# Tuning a Strand-and-Helix Minibinder against UPF0102 Protein A2Y82_05275

The surface covered here joins two kinds of terrain. One is the exposed edge of a target strand, rich in lysine and arginine. The other is a pair of target helices with aromatic and aliphatic side chains. The target is UPF0102 protein A2Y82_05275 from the Parcubacteria group, and the binder is a 70-residue minibinder. Structures and outcomes alike are computed, not measured, so real binding may differ.

Target sequence: MVLSNYKKQVGSFGQNLAGQFLQKRNYKIIRENFAVKEGEIDIICEKDDQLIFVEVKTRLSENFGLPEEAVNDAKKEKIYIAALKYLEQEQINHDNFRFDCLAVLIDKVQKKATIRHYKNIINDYI

Starting binder sequence: EEEEEEEEEINEELFIEVLSLIESIIEENPDDHERIRSKLEALFKEYSSLLTKDEKKLFRKFIKGVDSPQ

Folding the sequences together gives this model.
Amino acid sequence: MVLSNYKKQVGSFGQNLAGQFLQKRNYKIIRENFAVKEGEIDIICEKDDQLIFVEVKTRLSENFGLPEEAVNDAKKEKIYIAALKYLEQEQINHDNFRFDCLAVLIDKVQKKATIRHYKNIINDYI
Amino acid sequence: EEEEEEEEEINEELFIEVLSLIESIIEENPDDHERIRSKLEALFKEYSSLLTKDEKKLFRKFIKGVDSPQ
């Protein structure tokens, strides 16, 4: 559907901003849009010898009343499985990694974007 | 558990305006894919000289998605 594609491309815009936010803070972007059959990861980056798997969520301010939401458990499972596949494919044998979320809030009235960075979103499985 | 929250405000005035115009074209022409595509192509032609290379690439994806089942 056309509106569905619109929202997908707004998400791509949000991911570009998220990448810039991370690079400005000395994260090294390693991969974007890593996808396997079981799931996908929006951004894979590294900082201080720690590998970071990032979910990017983009929201328009005029989407009425949608709260900034945590990544749900089903999505967390898909992200986790995709991360394990990435580690296997790249032959990475350490467990120094984490999962973060970047929320990109687009205000269409003020024509500004606000990025919020939430660290360690997948320790909920412990 | 969320340990830290960092925040930054980014000014993207032109392209956010373009996003709003694209949305309006889609909403004003429900189920008329030919009309939506025509209007988006006209909008792209109007704005292309003001957009960055990455913004043009993204705009073209909006146009391509009008006829795509994905």
């Amino acid at each position: 559907m056309v509106l569905s594609n619109y929202k997908k491309q707004v998400g791509s815009f949000g991911q570009n901003l998220a990448g810039q936010f991370l690079q400005k803070r000395n994260y090294k972007i390693i991969r974007e849009n890593f996808a396997v059959k079981e799931g996908e990861i929006d951004i894979i980056c590294e900082k201080d010898d720690q590998l970071i798997f990032v979910e990017v969520k983009t929201r328009l301010s005029e989407n009425f009343g949608l709260p900034e939401e945590a990544v749900n458990d089903a999505k967390k499972e898909k992200i986790y499985i995709a991360a394990l596949k990435y580690l296997e494919q790249e032959q990475i044998n350490h467990d120094n990694f984490r999962f973060d979320c970047l929320a990109v809030l687009i205000d269409k009235v003020q024509k500004k974007a606000t990025i919020r960075h939430y660290k360690n979103i997948i320790n909920d499985y412990i | 558990e969320e340990e830290e929250e960092e925040e930054e405000e980014i000014n993207e005035e032109l392209f956010i305006e373009v996003l709003s115009l694209i949305e309006s074209i889609i909403e004003e022409n429900p189920d008329d894919h030919e009309r939506i595509r025509s209007k988006l192509e006209a909008l792209f032609k109007e704005y292309s000289s003001l957009l960055t290379k990455d913004e043009k690439k993204l705009f073209r994806k909006f146009i391509k998605g009008v006829d795509s089942p994905q």

In the starting model, binder strand residues 6 to 10 pair with the target strand around A113, I115 and H117. Binder glutamates E6, E7, E8 and E9 face target R25, R116, K24 and K112. Helix 1 of the binder lays F15, I16 and L19 against target F13, while I22 and I26 reach target Y6. Helix 3 adds L58, K61 and F62 near target Q9. Each candidate below changes the best design so far.

## K61->N

The K61->N variant should bind the target as well as the best design so far, which stays unchanged. K61 sits on binder helix 3, packed on target Q9, and N61 keeps that contact. The shorter, uncharged side chain probably suffices because no target acid pairs with the lysine.

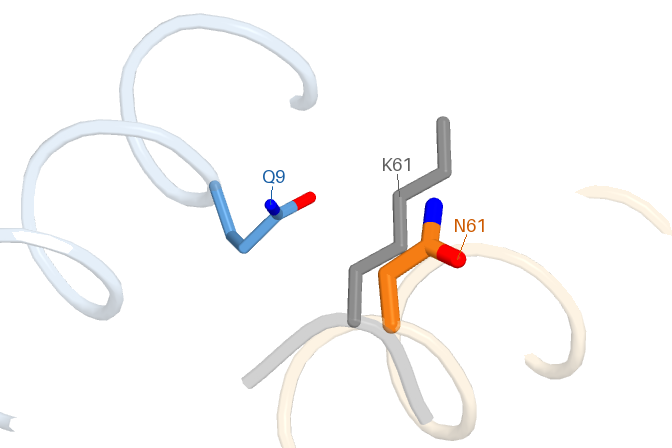
Close-up of K61->N, with the old side chain in gray, the new one in orange and the target's Q9 in blue. These views use one predicted model apiece and draw its polar contacts as dashes; the text follows the consensus of the predictions, so the two can differ.

## E1->V/E8->Y

According to the structural model, E1->V/E8->Y decreases binding to the target, so neither substitution is kept. E1, in the binder's leading loop, only grazes target N120. E8, on the strand, packs on F21, forms salt bridges with K24 and R25, and shares backbone H-bonds with I115. The model settles on no reliable placement for either new residue. Losing E8's negative charge beside two basic residues is a likely cause, though the pair is not separated.

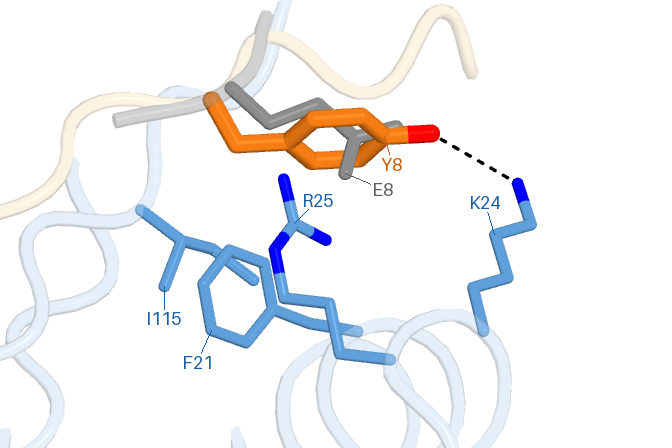
Close-up of E8->Y beside target residues F21, K24, R25 and I115.

## I10->R/E23->K

For I10->R/E23->K, the predicted affinity change is a loss, and the best design so far stands. I10 ends the binder strand, packing on target I115 and pairing through its backbone with A113. E23, on helix 1, packs on Y6 and forms a salt bridge with K108. Neither replacement has a dependable pose. Both put positive charge where the old residues offered a greasy contact or a negative partner, which plausibly hurts; their shares are unknown.

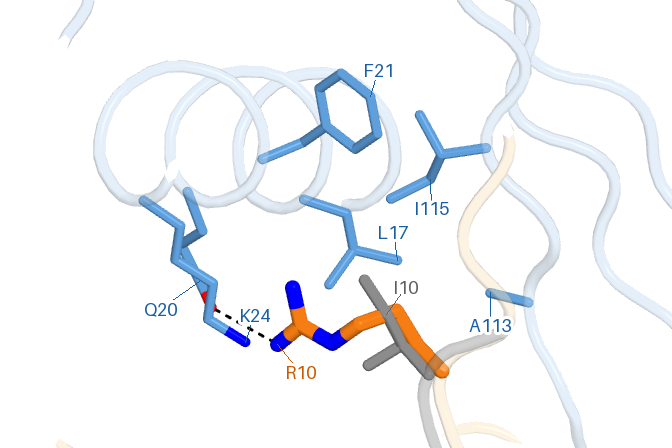
Close-up of I10->R near target residues L17, Q20, F21, K24, A113 and I115.

## E3->R

The predicted binding change for E3->R is none, and the best design so far is retained. E3 lies in the loop before the binder strand and H-bonds to target N120. R3 makes no lasting contact with the target. That single H-bond at the margin probably contributes little.

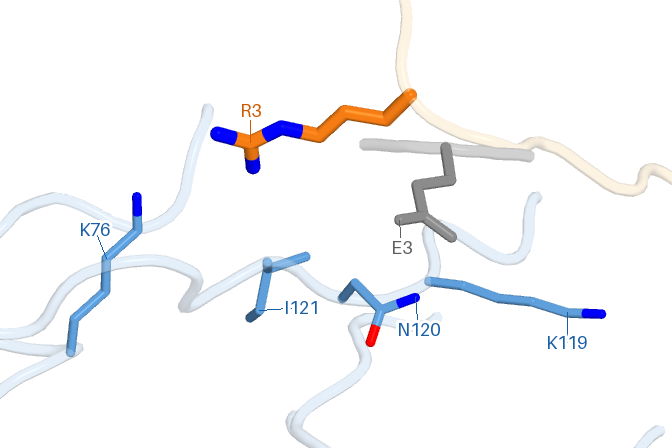
Close-up of E3->R near target residues K76, K119, N120 and I121.

## E12->R

If the binder takes on E12->R, its engagement with the target will likely be impaired, so E12 remains. This residue occupies the loop between strand and helix 1, packed on target F13 and L17. The arginine's position is unresolved in the model. A likely problem is its positive charge, since target K111 is close by.

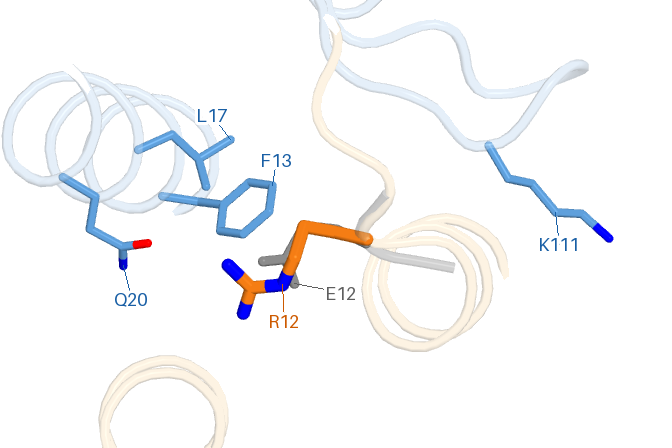
Close-up of E12->R near target residues F13, L17, Q20 and K111.

## E3->S/F15->Q

The E3->S/F15->Q variant should bind the target less tightly than the best design so far, and is set aside. E3 offers the H-bond to target N120, while F15, on helix 1, packs on target F13. Neither new residue is placed with confidence. Because E3->R costs nothing in the predictions, suspicion falls on F15->Q, which swaps an aromatic ring for a polar amide, but this pairing cannot prove it.

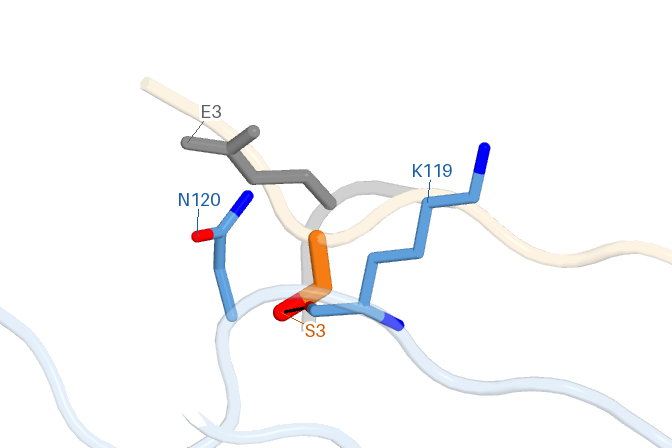
Close-up of E3->S near target residues K119 and N120.

## E6->W/G65->H

According to the structural model, E6->W/G65->H strongly decreases binding to the target; the best design so far does not change. E6, on the binder strand, forms a salt bridge with R25 and pairs through its backbone with H117. G65, late in helix 3, lightly touches N5. Neither replacement gets a trustworthy pose. Tryptophan cannot replace the charge offered to R25, a plausible part of the large loss, but histidine's share is unresolved.

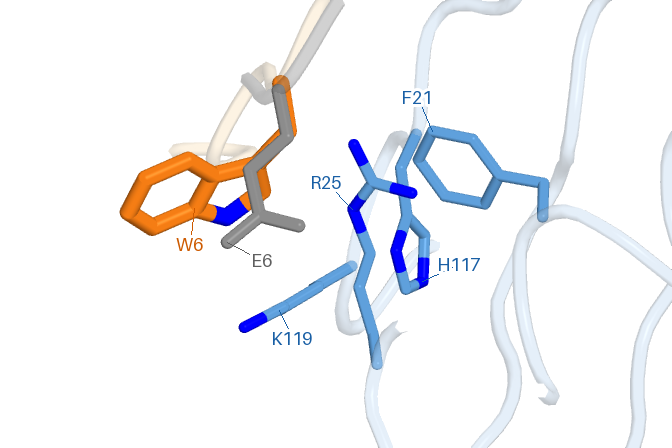
Close-up of E6->W near target residues F21, R25, H117 and K119.

## E2->D/F15->Y

For E2->D/F15->Y, the predicted affinity is at parity, and the best design so far carries on. In the leading loop, E2 only brushes Y118, K119 and N120; D2 gains a backbone H-bond to N120. On helix 1, Y15 keeps F15's packing on F13 and adds an H-bond to Q9. Nearby, F62 and G65 gain contacts with N5 while K61 loses Q9. Tyrosine probably fits because it remains aromatic.

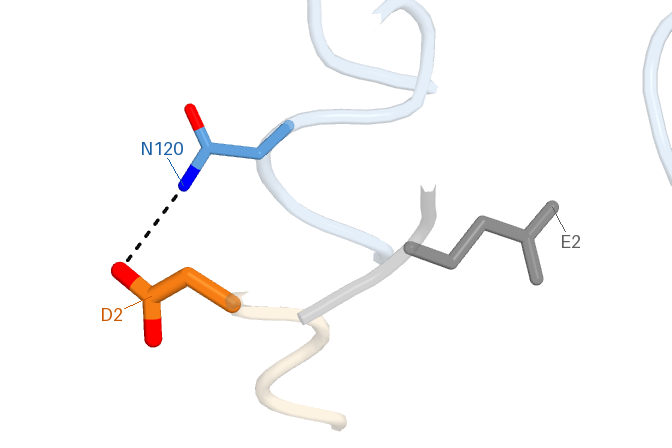
Close-up of E2->D near target N120, with the old binder laid onto the new pose.

## L19->Y

The predicted binding change for L19->Y is a large decrease, so L19 stays. This residue sits midway along helix 1, where its side chain packs on target F13 and its backbone H-bonds to Y6. No reliable pose emerges for Y19. The bigger, more polar side chain probably does not suit a spot filled by leucine.

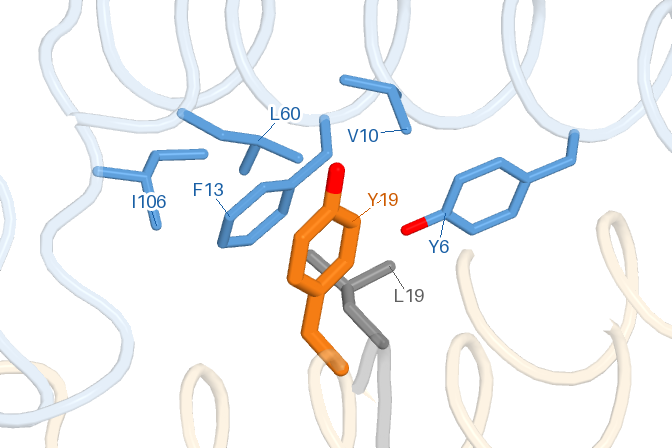
Close-up of L19->Y near target residues Y6, V10, F13, L60 and I106.

## E1->D/E7->K

If the binder takes on E1->D/E7->K, its engagement with the target will likely be preserved, and the best design so far is kept. E1 merely grazes N120, and D1 holds no stable contact. E7, on the strand, packs on T114 and R116 and forms a salt bridge with R116. K7 keeps the packing but not the salt bridge, which neighboring binder residue E5 now supplies. That replacement charge may explain the tolerance.

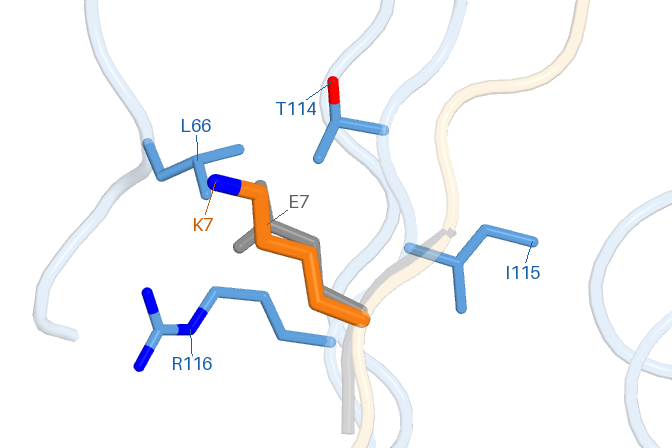
Close-up of E7->K near target residues L66, T114, I115 and R116.

## E12->N/F62->V

The E12->N/F62->V variant should bind the target more tightly than the best design so far, and becomes the new one. In the loop before helix 1, N12 only skims F13 and K111, where E12 packed on F13 and L17. On helix 3, the smaller V62 still packs on Y6 and Q9. I16 loses F13. These contacts do not explain the gain, and nothing shows which substitution supplies it.

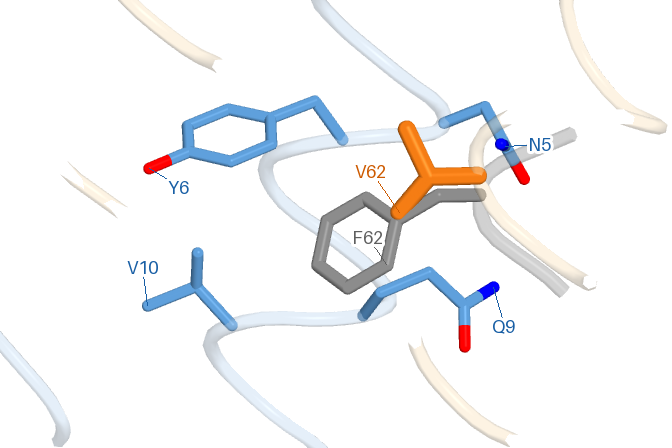
Close-up of F62->V near target residues N5, Y6, Q9 and V10.

## L14->I

According to the structural model, L14->I leaves binding to the target unaffected, so L14 is retained. This helix 1 residue has no steady target contact in either form. Around it, L58 gains S12, while I10 loses L17 and V62 loses Y6. Swapping one aliphatic side chain for another of equal size, away from the target, probably matters little.

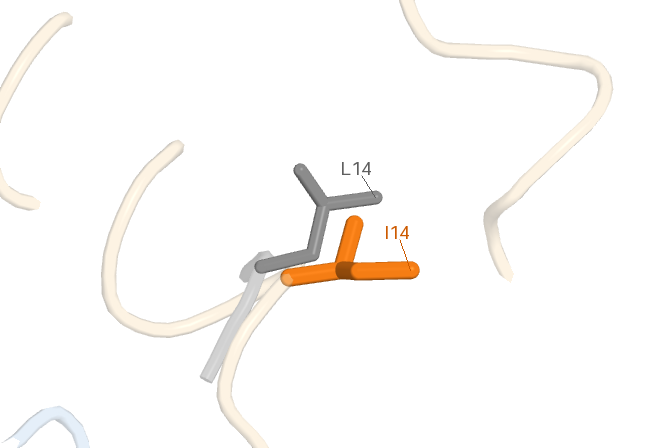
Close-up of L14->I, where no target residue is close enough to be drawn.

## D54->F

For D54->F, the predicted affinity change is a gain, and F54 joins the best design so far. D54, at the beginning of helix 3, makes no steady target contact. F54 packs on F13 and N16. Here a single substitution accounts for the result: an aromatic ring likely uses the target's F13 surface better than a charged aspartate does.

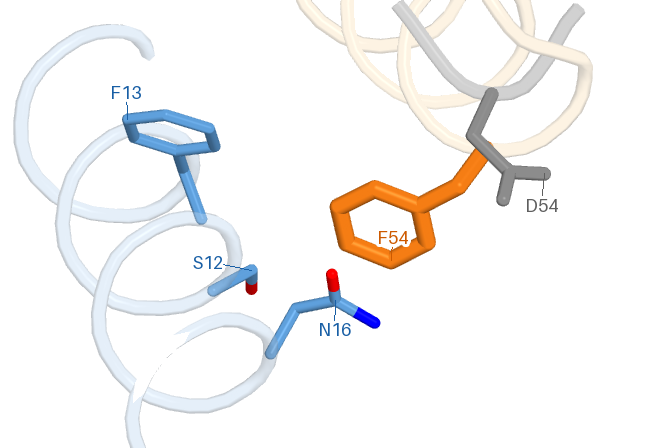
Close-up of D54->F near target residues S12, F13 and N16.

## E6->S/F15->Y

The predicted binding change for E6->S/F15->Y is a decrease, so the best design so far keeps E6 and F15. On the strand, S6 retains the backbone pairing with H117 but loses the salt bridge to R25. On helix 1, Y15 still packs on F13. Elsewhere, F54 loses F13 and L58 loses Q9. The missing charge at position 6 is the likelier culprit, since F15->Y is tolerated alongside E2->D, but the two are not isolated.

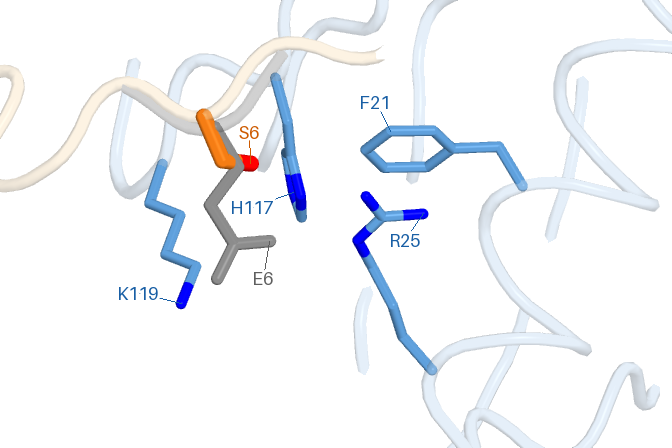
Close-up of E6->S near target residues F21, R25, H117 and K119.

## F15->M/S20->I

If the binder takes on F15->M/S20->I, its engagement with the target will likely be enhanced, and both substitutions enter the best design so far. Both lie on helix 1. M15 keeps the packing on F13. S20 barely meets Y6 and K108, whereas I20 packs on K108 and K111. The larger apolar side chain at position 20 may help by covering the lysines' carbon chains, though the substitutions are tested only together.

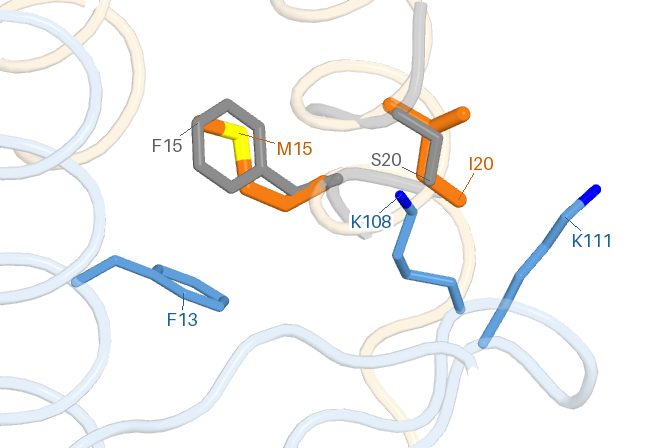
Close-up of S20->I and F15->M near target residues F13, K108 and K111.

## E55->S/K61->N

The E55->S/K61->N variant should bind the target less tightly than the best design so far, and is not adopted. Both residues are on helix 3. E55 just touches F13, and S55 has no steady contact. N61 keeps both the packing on Q9 and the backbone H-bond to N5, while L58 loses S12. These small changes barely account for the loss.

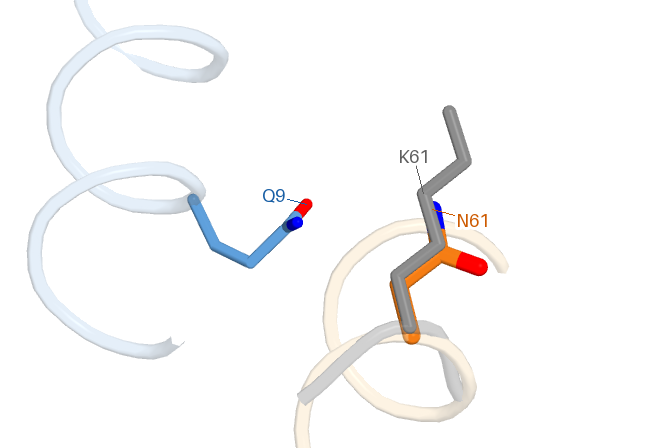
Close-up of K61->N, from the pair with E55->S, near target Q9.

## K61->N, alone

According to the structural model, K61->N by itself leaves binding to the target unaffected, and K61 remains in the best design so far. On helix 3, N61 again preserves the packing on Q9 and the backbone H-bond to N5. With the same background as the previous candidate, this points to E55->S as the likely source of that loss.

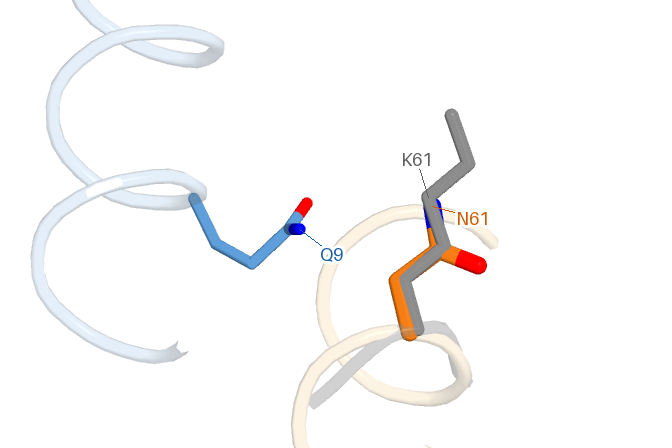
Close-up of the single substitution K61->N near target Q9.

## K61->N/G65->A

For K61->N/G65->A, the predicted affinity is at parity, so the best design so far does not change. On helix 3, N61 packs on Q9 and H-bonds to it, but loses the backbone H-bond to N5. A65 packs on N5, which G65 only grazes. V62 gains Y6 and V66 gains V2, while H33 loses V2 and L58 loses S12. Gains and losses may simply offset.

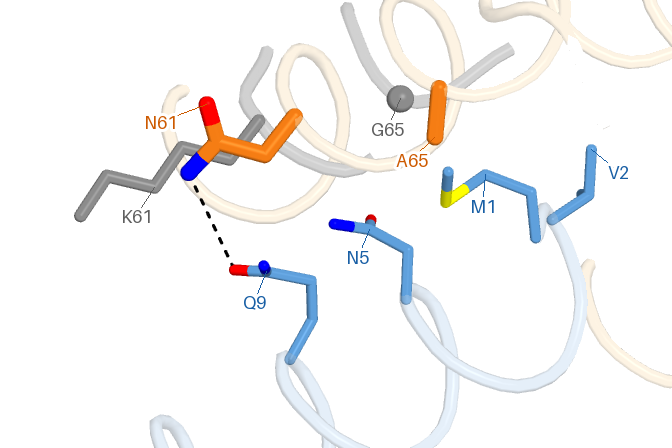
Close-up of K61->N and G65->A near target residues M1, V2, N5 and Q9.

## L51->I/G65->A

The predicted binding change for L51->I/G65->A is none, and the best design so far is again retained. L51, in the loop before helix 3, has no steady target contact, nor does I51. A65 packs on N5 as before, V62 gains Y6 and V66 gains V2. Against that, H33 loses V2, F54 loses F13 and L58 loses Q9. Here too, the exchange may balance out.

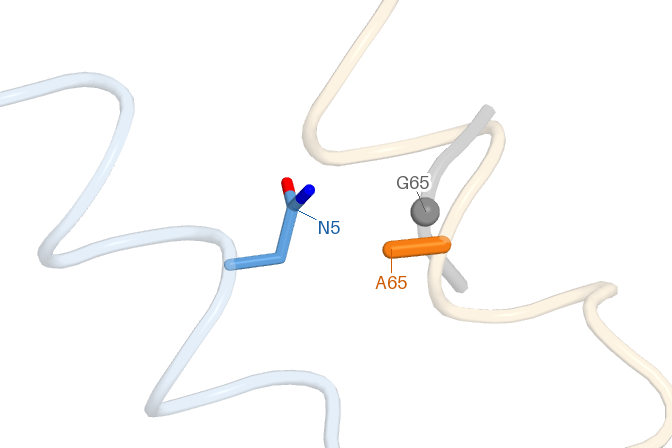
Close-up of G65->A near target N5.

## The final design

The overall best is the candidate that adds F15->M/S20->I to the earlier E12->N/F62->V and D54->F. It is predicted to bind far better than the starting design.

Final binder sequence: EEEEEEEEEINNELMIEVLILIESIIEENPDDHERIRSKLEALFKEYSSLLTKFEKKLFRKVIKGVDSPQ

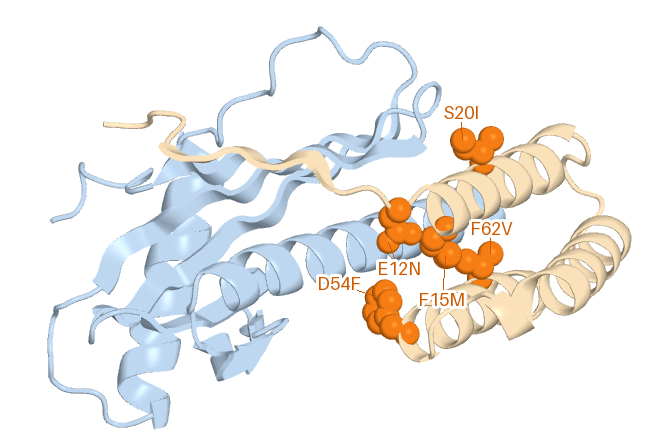
The whole final complex, with the target in pale blue, the binder in pale orange and the side chains that differ from the start as orange spheres.

## What this target wants from a binder

The predictions favor a binder strand that pairs with the target's edge strand and carries negative charge. E6 and E8 face R25 and K24, and every candidate that removes either is predicted to lose, though always with a second substitution present. E7 is more forgiving, at least when E5 can reach R116. I10 and E23 are best left alone, although their separate contributions are unknown.

The helical face calls for apolar side chains around target F13. L19 is the most clearly demanding position, as tyrosine alone brings a large predicted loss. Phenylalanine at 54 is the clearest gain. Position 15 accepts tyrosine in one pairing and methionine in a winning one, while glutamine appears in a losing pair. Isoleucine at 20 is promising but not isolated from M15.

Arginine at 12 is best avoided; asparagine there and valine at 62 are favored only as a pair. E55 is probably worth keeping. K61->N is neutral alone, and E3, L14, L51 and G65 tolerate at least one change, so they offer room for other needs. For G65, that tolerance covers alanine; histidine remains doubtful.